Designing a nanobody against ribosomal protein bS6

The target is small ribosomal subunit protein bS6 from Sediminispirochaeta: MRTYELTTIFKMSDEEFSKGKEFVSAELEKAGATIKSQEDKGIREFAYPIKKEKRGRYLYLETELNPAKVIDLERAFLLSDSVLKFLFVKKES

The starting nanobody, numbered sequentially like the target, is: DVQLQESGGGLVQAGGSLRLSCAASGSVSRFDFMGWWRQAPGKEREFVARIFADRGTDLADSVKGRFTISIDSAENTLALQMNRLKPEDTAVYYCFAFDDGAYWGQGTQVTVSS

The predicted pose of the binder on its target:
């Protein structure tokens, strides 16, 4: 188990944000992860449009998960219409 | 492929200031955010600060009020102004940039002596 900072970016409507947050939480739970914290960083403009979206809503999470599961989570997020972008940053010990 | 190069690290006494710079081989305007992470010996790498494309900023609680992150578009650099430095700020500081990929610099050492 290692600690990761997970950046997730969703469509900005409250409905799409809630749907995307629930999806991410469900996938993390399936991977056996523990969400230590999460923080809504609000709506921000992209440098370039993503899937025709000029802005997105950022959610930052601190999560503990098995590093071997990160690839599976990344694949699930890439295939999702609910997550515009994501980034895992491992907090190395 | 983007390359990031940090500079400005060094030795400074507690209470002092340093300014870190990060030069990017591509335009700094292309990224959704850039930022700084740090790692002290034997500790986890930790978030310090990030600046978004809209120039909003996010700083770790431990550095709020002391550190300022900025982008200089004319110099094509990311900067971290570090004031009122403490020994616990001693670490290797890494420049970071994100668009569709994630890019890390090689790091610059900051050492704060008491």

All structures and binding effects here come from computation, not measurement.

1. Problem: The binder's Phe52 (CDR2) rests against target Arg44 and Tyr58, and Phe96 (CDR3) against target Leu87. Do tryptophan in place of Phe52 and glutamate in place of Phe96 leave predicted binding unchanged? Solution: No, it falls sharply, and no reliable complex emerges. A charge beside greasy Leu87 may be costly, or the larger ring may not fit.

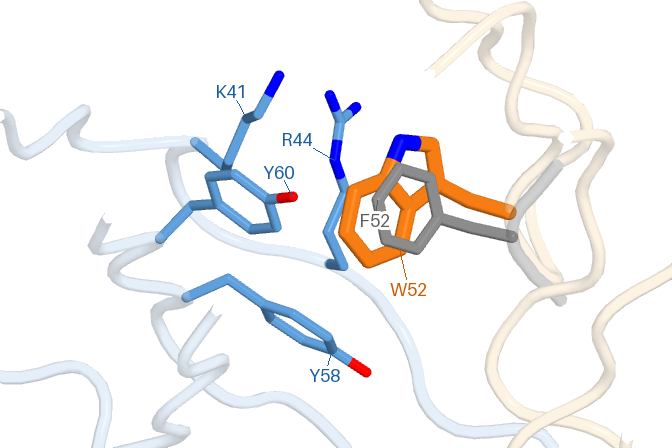
Tryptophan in place of Phe52 near target Arg44 and Tyr58, with old side chains gray, new ones orange and target residues blue. Throughout, dashed lines are the polar contacts of just the one model drawn; a bond that most other predictions lack is treated as absent in the text.

2. Problem: Phe31 (CDR1) grazes target Ala47, while Phe52 lies against target Arg44 and Tyr58. With arginine in place of Phe31 and valine in place of Phe52, how well is the binder expected to bind? Solution: Probably far less well, with no dependable placement. Valine may be too short to cover the ring's partners.

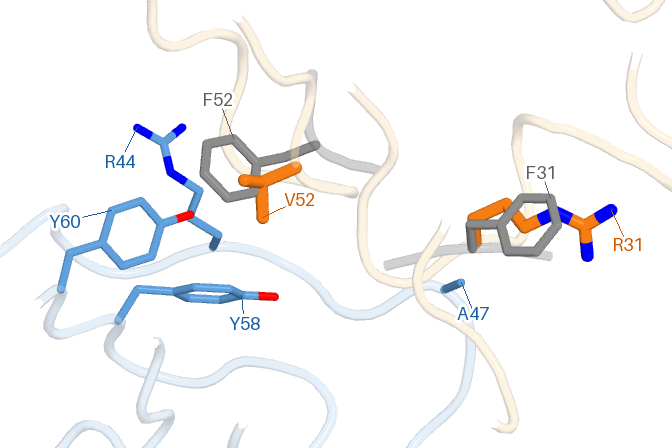
Valine at 52 and arginine at 31, overlaid on the earlier pose near target Arg44, Ala47 and Tyr58.

3. Problem: In CDR1, Arg30 skims target Ala47 and Tyr48, and Asp32 bonds to Ala47's backbone and target Lys85. CDR2's Asp54 touches target Arg44. True or false: glycine in place of both Arg30 and Asp32, with asparagine in place of Asp54, would boost predicted affinity. Solution: False; it drops steeply, leaving the docking uncertain. Two glycines may loosen CDR1 while removing its grip.

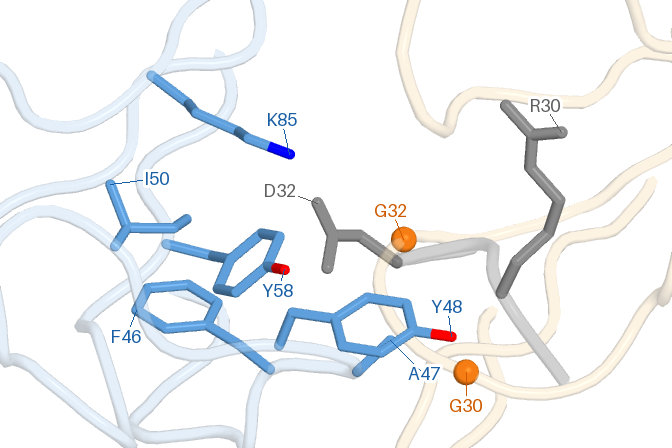
Glycines at 30 and 32, overlaid on the earlier pose near target Ala47, Tyr48 and Lys85.

4. Problem: Phe31 and CDR2's Ala53 border target Ala47, while CDR2's Arg50 forms a salt bridge with target Glu5 and a hydrogen bond with Tyr60. Are tryptophan in place of Phe31, histidine in place of Arg50 and leucine in place of Ala53 likely to make the binder stickier? Solution: No, likely much less sticky, with no convincing pose. Histidine may lack arginine's reach, and the bulkier newcomers may crowd Ala47.

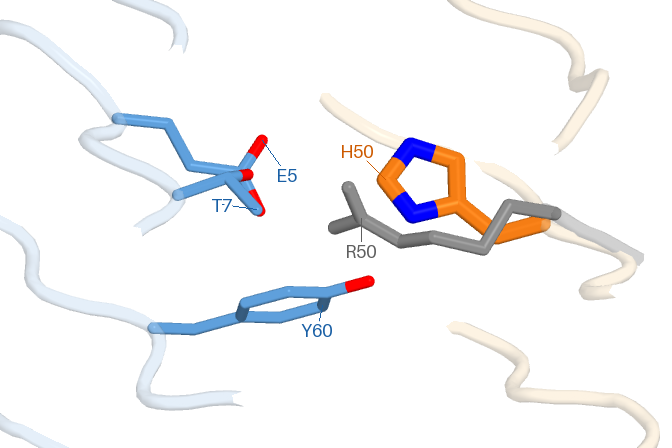
Histidine in place of Arg50, overlaid on the earlier pose near target Glu5 and Tyr60.

5. Problem: Ser29 (CDR1) brushes target Ala47, Gly56 (CDR2) brushes target Arg44, and Asp58 (CDR2) pairs with target Lys41. Would asparagine in place of Ser29, glutamate in place of Gly56 and leucine in place of Asp58 make the binder better? Solution: Probably not; it looks far worse and cannot be placed reliably. Leucine cannot offset Lys41's charge, which may contribute.

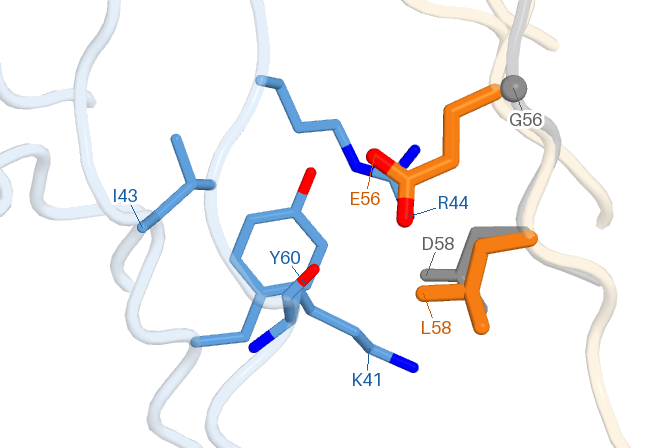
Leucine at 58 and glutamate at 56, overlaid on the earlier pose near target Lys41 and Arg44.

6. Problem: Phe31 grazes target Ala47, and Asp32 makes polar bonds to Ala47 and target Lys85. Do methionine in place of Phe31 and leucine in place of Asp32 leave predicted binding unchanged? Solution: No, it goes up, and this mutant becomes the running best. Met31 stays peripheral, but Leu32 nestles against target Phe46, Tyr48, Ile50 and Lys85, and the binder's Arg30 settles onto Tyr48. Covering this largely hydrophobic patch seems to outweigh the lost salt bridges from binder positions 32 and 100 to Lys85.

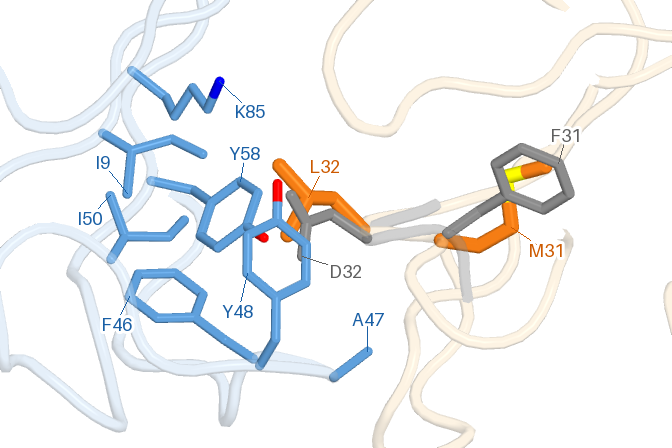
Leucine at 32 and methionine at 31 near target Phe46, Tyr48, Ile50 and Lys85.

7. Problem: Ser29 skims target Ala47, Arg30 leans on target Tyr48, and Phe98 (CDR3) on target Leu87. With leucine in place of Ser29, lysine in place of Arg30 and tryptophan in place of Phe98, how well is the binder expected to bind? Solution: Probably better than before, so all three carry forward. Trp98 spreads over target Thr7, Ile9, Lys85, Phe86 and Leu87, while Leu29 and Lys30 make only glancing contact. The broader ring plausibly covers more of the target's strands, although a few contacts elsewhere fade.

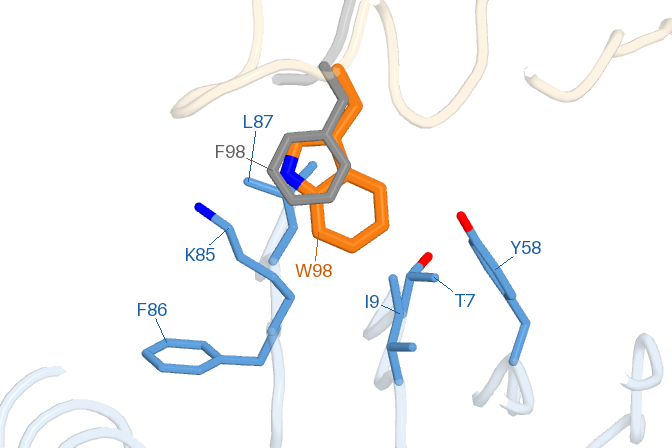
Tryptophan in place of Phe98 near target Thr7, Ile9, Lys85, Phe86 and Leu87.

8. Problem: In CDR3, Phe96 touches target Leu87, Trp98 covers the strands around it, and Asp100 again pairs with target Lys85. True or false: arginine in place of Phe96, tyrosine in place of Trp98 and serine in place of Asp100 would boost predicted affinity. Solution: False; it plunges, and no trustworthy complex forms. Hydrophobic cover and a salt bridge are probably disturbed together.

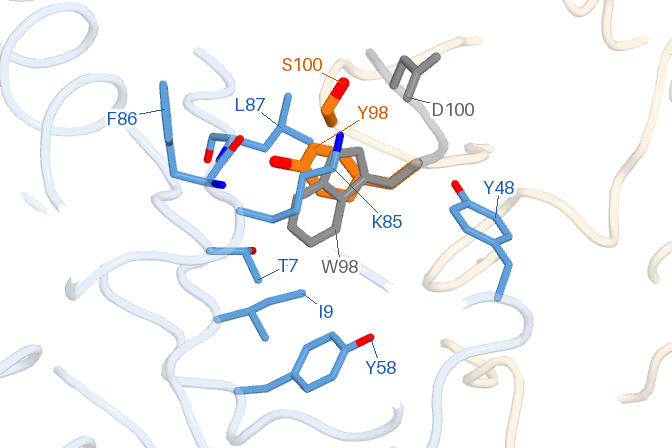
Tyrosine at 98 and serine at 100, overlaid on the earlier pose near target Ile9, Lys85 and Leu87.

9. Problem: Arg50 now rests on target Tyr60, close to the like-charged target Lys41. Phe52 meets target Arg44 and Tyr58, and Ala102 (CDR3) meets target Leu87. Are methionine in place of Arg50, asparagine in place of Phe52 and serine in place of Ala102 likely to make the binder stickier? Solution: No, likely far less sticky, with no settled pose. Losing the ring may cost more than easing any repulsion saves.

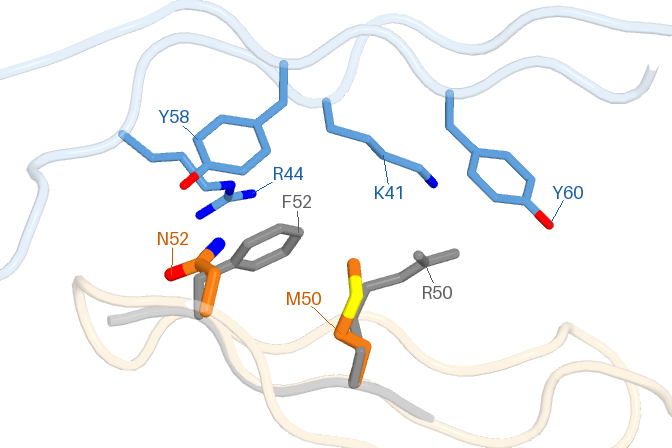
Methionine at 50 and asparagine at 52, overlaid on the earlier pose near target Lys41, Tyr58 and Tyr60.

10. Problem: Asp54 and Asp58 form salt bridges with target Arg44 and Lys41 respectively, and Asp99 (CDR3) hydrogen-bonds to target Tyr48. Would glutamate in place of both Asp54 and Asp99, with tryptophan in place of Asp58, make the binder better? Solution: Probably not; it looks much worse and docks unreliably. The glutamates keep their charge but may overreach, and tryptophan removes Lys41's acidic partner.

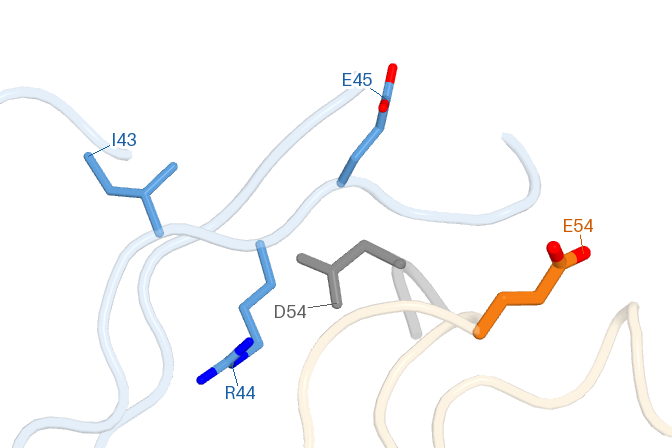
Glutamate in place of Asp54, overlaid on the earlier pose near target Arg44.

11. Problem: Lys30 brushes target Ala47 and Tyr48, Phe96 touches target Leu87, and Gly101 (CDR3) has no lasting contact. Do methionine in place of Lys30, tyrosine in place of Phe96 and asparagine in place of Gly101 leave predicted binding unchanged? Solution: No, it goes down a long way. Met30 reaches Tyr48, but neither Tyr96 nor Asn101 holds the target. The binder's framework residues Trp37 and Arg45 also lose hydrogen bonds to target Glu5 and Glu92, suggesting a wider shift.

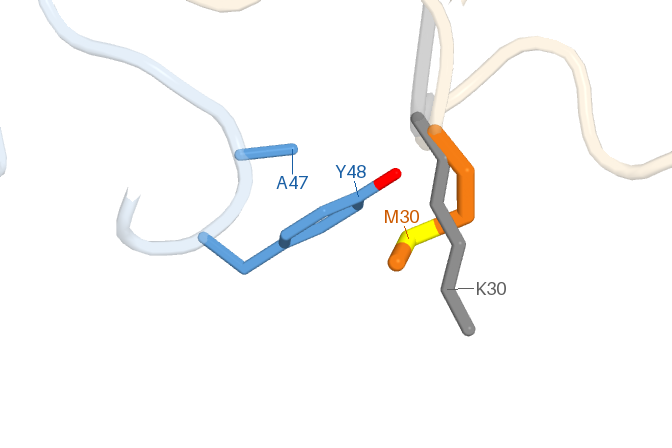
Methionine in place of Lys30 near target Ala47 and Tyr48.

12. Problem: Ala53 skims target Glu45, Phe46 and Ala47, Arg55 (CDR2) has no steady partner, and Ala102 touches target Leu87. With serine in place of Ala53, glycine in place of Arg55 and serine in place of Ala102, how well is the binder expected to bind? Solution: Probably better, making this mutant the running best. Ser53 hydrogen-bonds to Glu45's backbone and sits against Ala47, Gly55 stays clear, and Ser102 only grazes Leu87. The small hydroxyl at 53 may anchor CDR2, though its effect is not isolated.

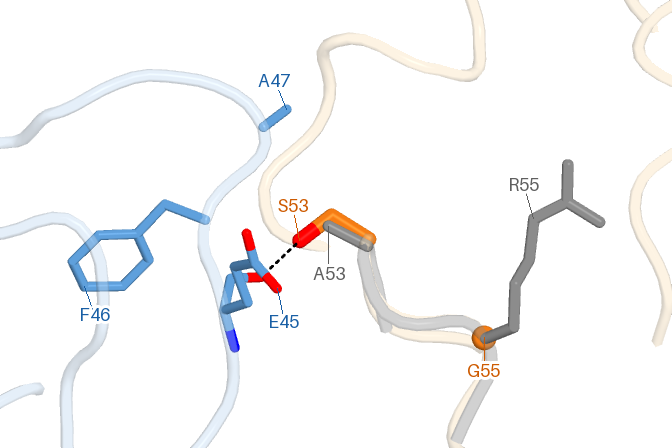
Serine at 53 and glycine at 55 near target Glu45, Phe46 and Ala47.

13. Problem: Lys30 lightly meets target Ala47 and Tyr48, Arg50 rests on target Tyr60, and Asp54 pairs with target Arg44. True or false: phenylalanine in place of Lys30, leucine in place of Arg50 and valine in place of Asp54 would boost predicted affinity. Solution: False; it falls heavily, with no credible pose. Hydrophobic side chains may suit the charged surface opposite CDR2 poorly.

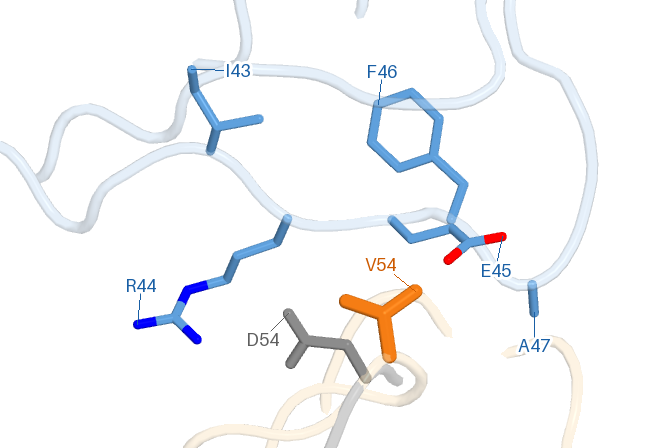
Valine in place of Asp54, overlaid on the earlier pose near target Arg44 and Glu45.

14. Problem: Leu29 and Lys30 skirt target Ala47, and Leu32 lies against target Phe46 and Ile50. Are aspartate in place of both Leu29 and Leu32, and arginine in place of Lys30, likely to make the binder stickier? Solution: No, likely less sticky. Asp32 regains its salt bridge with target Lys85 but gives up the hydrophobic contacts, while positions 29 and 30 remain marginal. As in mutant 6, packing here appears worth more than the charge pair.

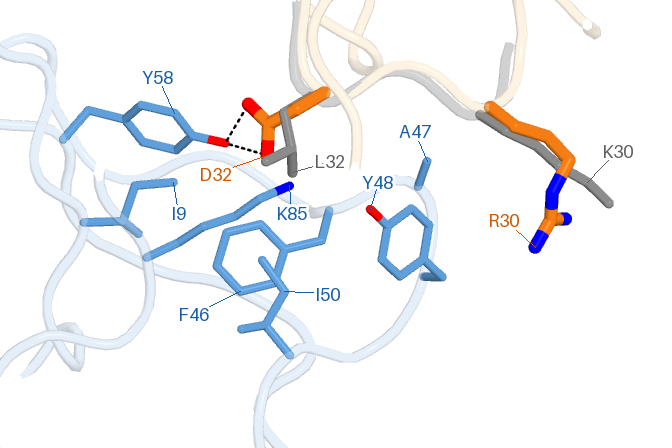
Aspartate at 32 and arginine at 30 near target Phe46, Ile50 and Lys85.

15. Problem: Leu32 fits against target Phe46 and Ile50, and Asp54 pairs with target Arg44. Would tryptophan in place of Leu32 and isoleucine in place of Asp54 make the binder better? Solution: Probably not; it looks far worse, and its placement is uncertain. Tryptophan may overfill the patch, and isoleucine cannot form the salt bridge.

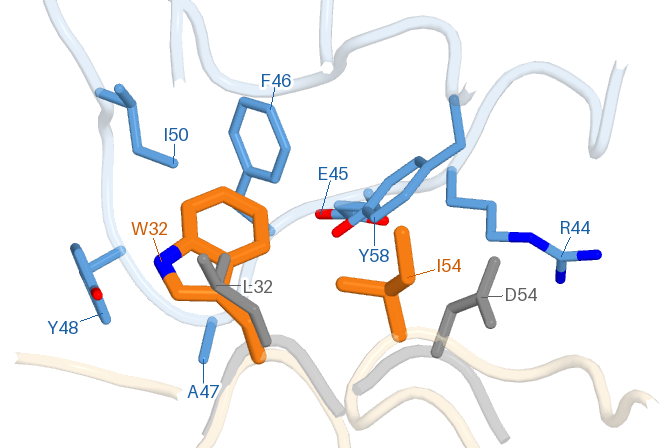
Tryptophan at 32 and isoleucine at 54, overlaid on the earlier pose near target Arg44, Phe46 and Ile50.

16. Problem: Arg50 touches target Tyr60, Phe52 touches target Arg44 and Tyr58, and Asp58 pairs with target Lys41. Do valine in place of Arg50, leucine in place of Phe52 and tyrosine in place of Asp58 leave predicted binding unchanged? Solution: No, it drops greatly, and no dependable complex appears. Three CDR2 contact residues change at once, so the blame cannot be divided.

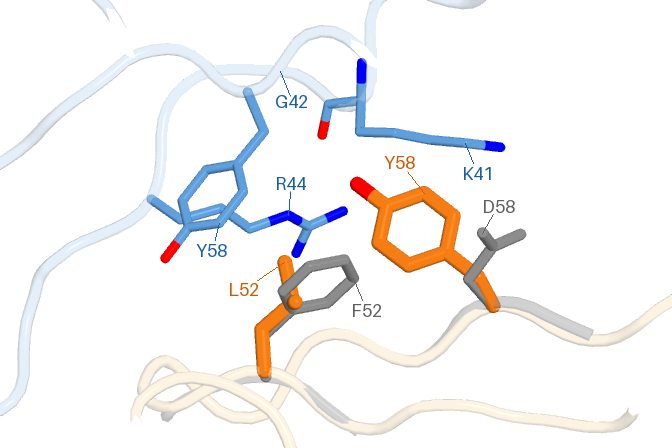
Leucine at 52 and tyrosine at 58, overlaid on the earlier pose near target Lys41, Arg44 and Tyr58.

17. Problem: Asp54 pairs with target Arg44, while Phe96 presses on target Leu87 and Ser102 skims it. With glycine in place of Asp54, leucine in place of Phe96 and arginine in place of Ser102, how well is the binder expected to bind? Solution: Probably much less well. Arg102 gains contact with Leu87 and a hydrogen bond to target Phe88's backbone, but Gly54 loses touch and Leu96 only brushes Leu87 and Val89. The gains apparently cannot cover the missing salt bridge and ring.

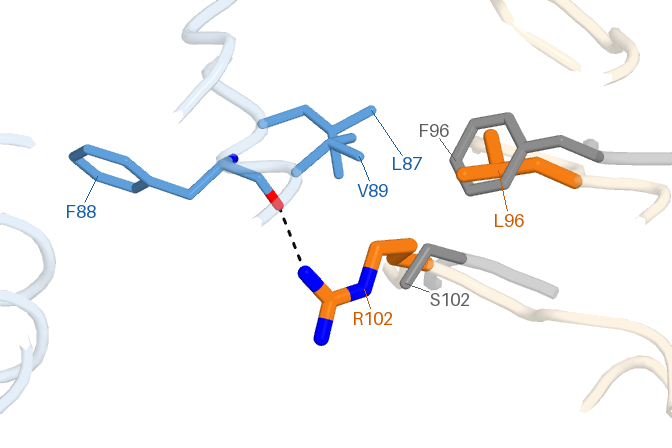
Leucine at 96 and arginine at 102 near target Leu87, Phe88 and Val89.

18. Problem: Phe52 meets target Arg44 and Tyr58, Ser53 bonds to target Glu45's backbone, and Asp54 pairs with Arg44. True or false: tyrosine in place of Phe52, glycine in place of Ser53 and serine in place of Asp54 would boost predicted affinity. Solution: False; it goes down sharply. Tyr52 keeps the ring contacts and adds a hydrogen bond to target Tyr60, but Gly53 lets go and Ser54 merely grazes Glu45. Losing those two polar anchors is the likelier cause.

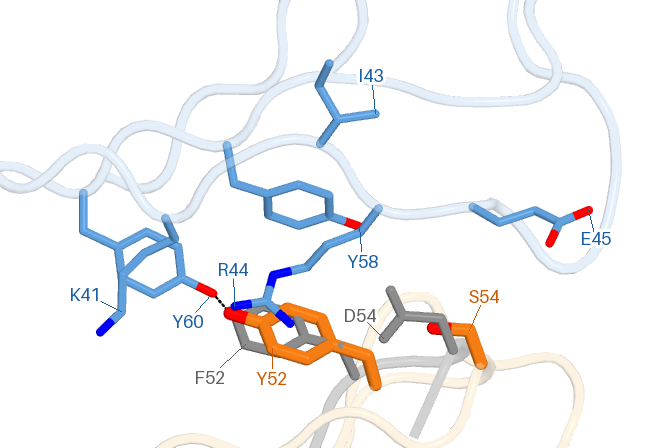
Tyrosine at 52 and serine at 54 near target Arg44, Glu45, Tyr58 and Tyr60.

The overall best is mutant 12, which also carries the replacements from mutants 6 and 7. It is predicted to bind far better than the start, with moderate confidence in its interface.

Its sequence is: DVQLQESGGGLVQAGGSLRLSCAASGSVLKMLFMGWWRQAPGKEREFVARIFSDGGTDLADSVKGRFTISIDSAENTLALQMNRLKPEDTAVYYCFAWDDGSYWGQGTQVTVSS

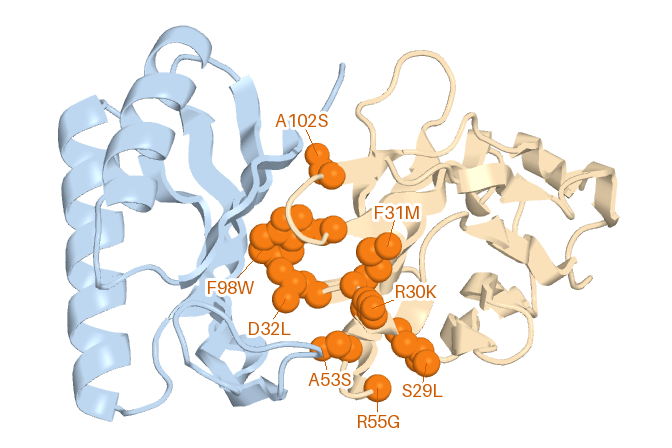
The final complex, with the target pale blue, the binder pale orange and side chains that differ from the start as orange spheres.

Although replacements always come in groups, the predictions favor a consistent pattern. Binder position 32 suits a medium hydrophobic side chain against target Phe46 and Ile50. Tryptophan at 98 and phenylalanine at 96 cover the strands around target Leu87, with Asp100 pairing with Lys85 nearby. CDR2 suits Arg50 against target Tyr60, an aromatic ring at 52 against Arg44 and Tyr58, a small hydrogen-bonding residue at 53, and aspartates at 54 and 58 facing Arg44 and Lys41. The untested framework residues Trp37, Glu44, Arg45 and Trp104 hold target Glu5 and the stretch from Val89 to Ser93.

The predictions argue against charge or great bulk at 32, against giving up the rings at 52 and 96, and against removing the CDR2 aspartates, even when new contacts appear elsewhere.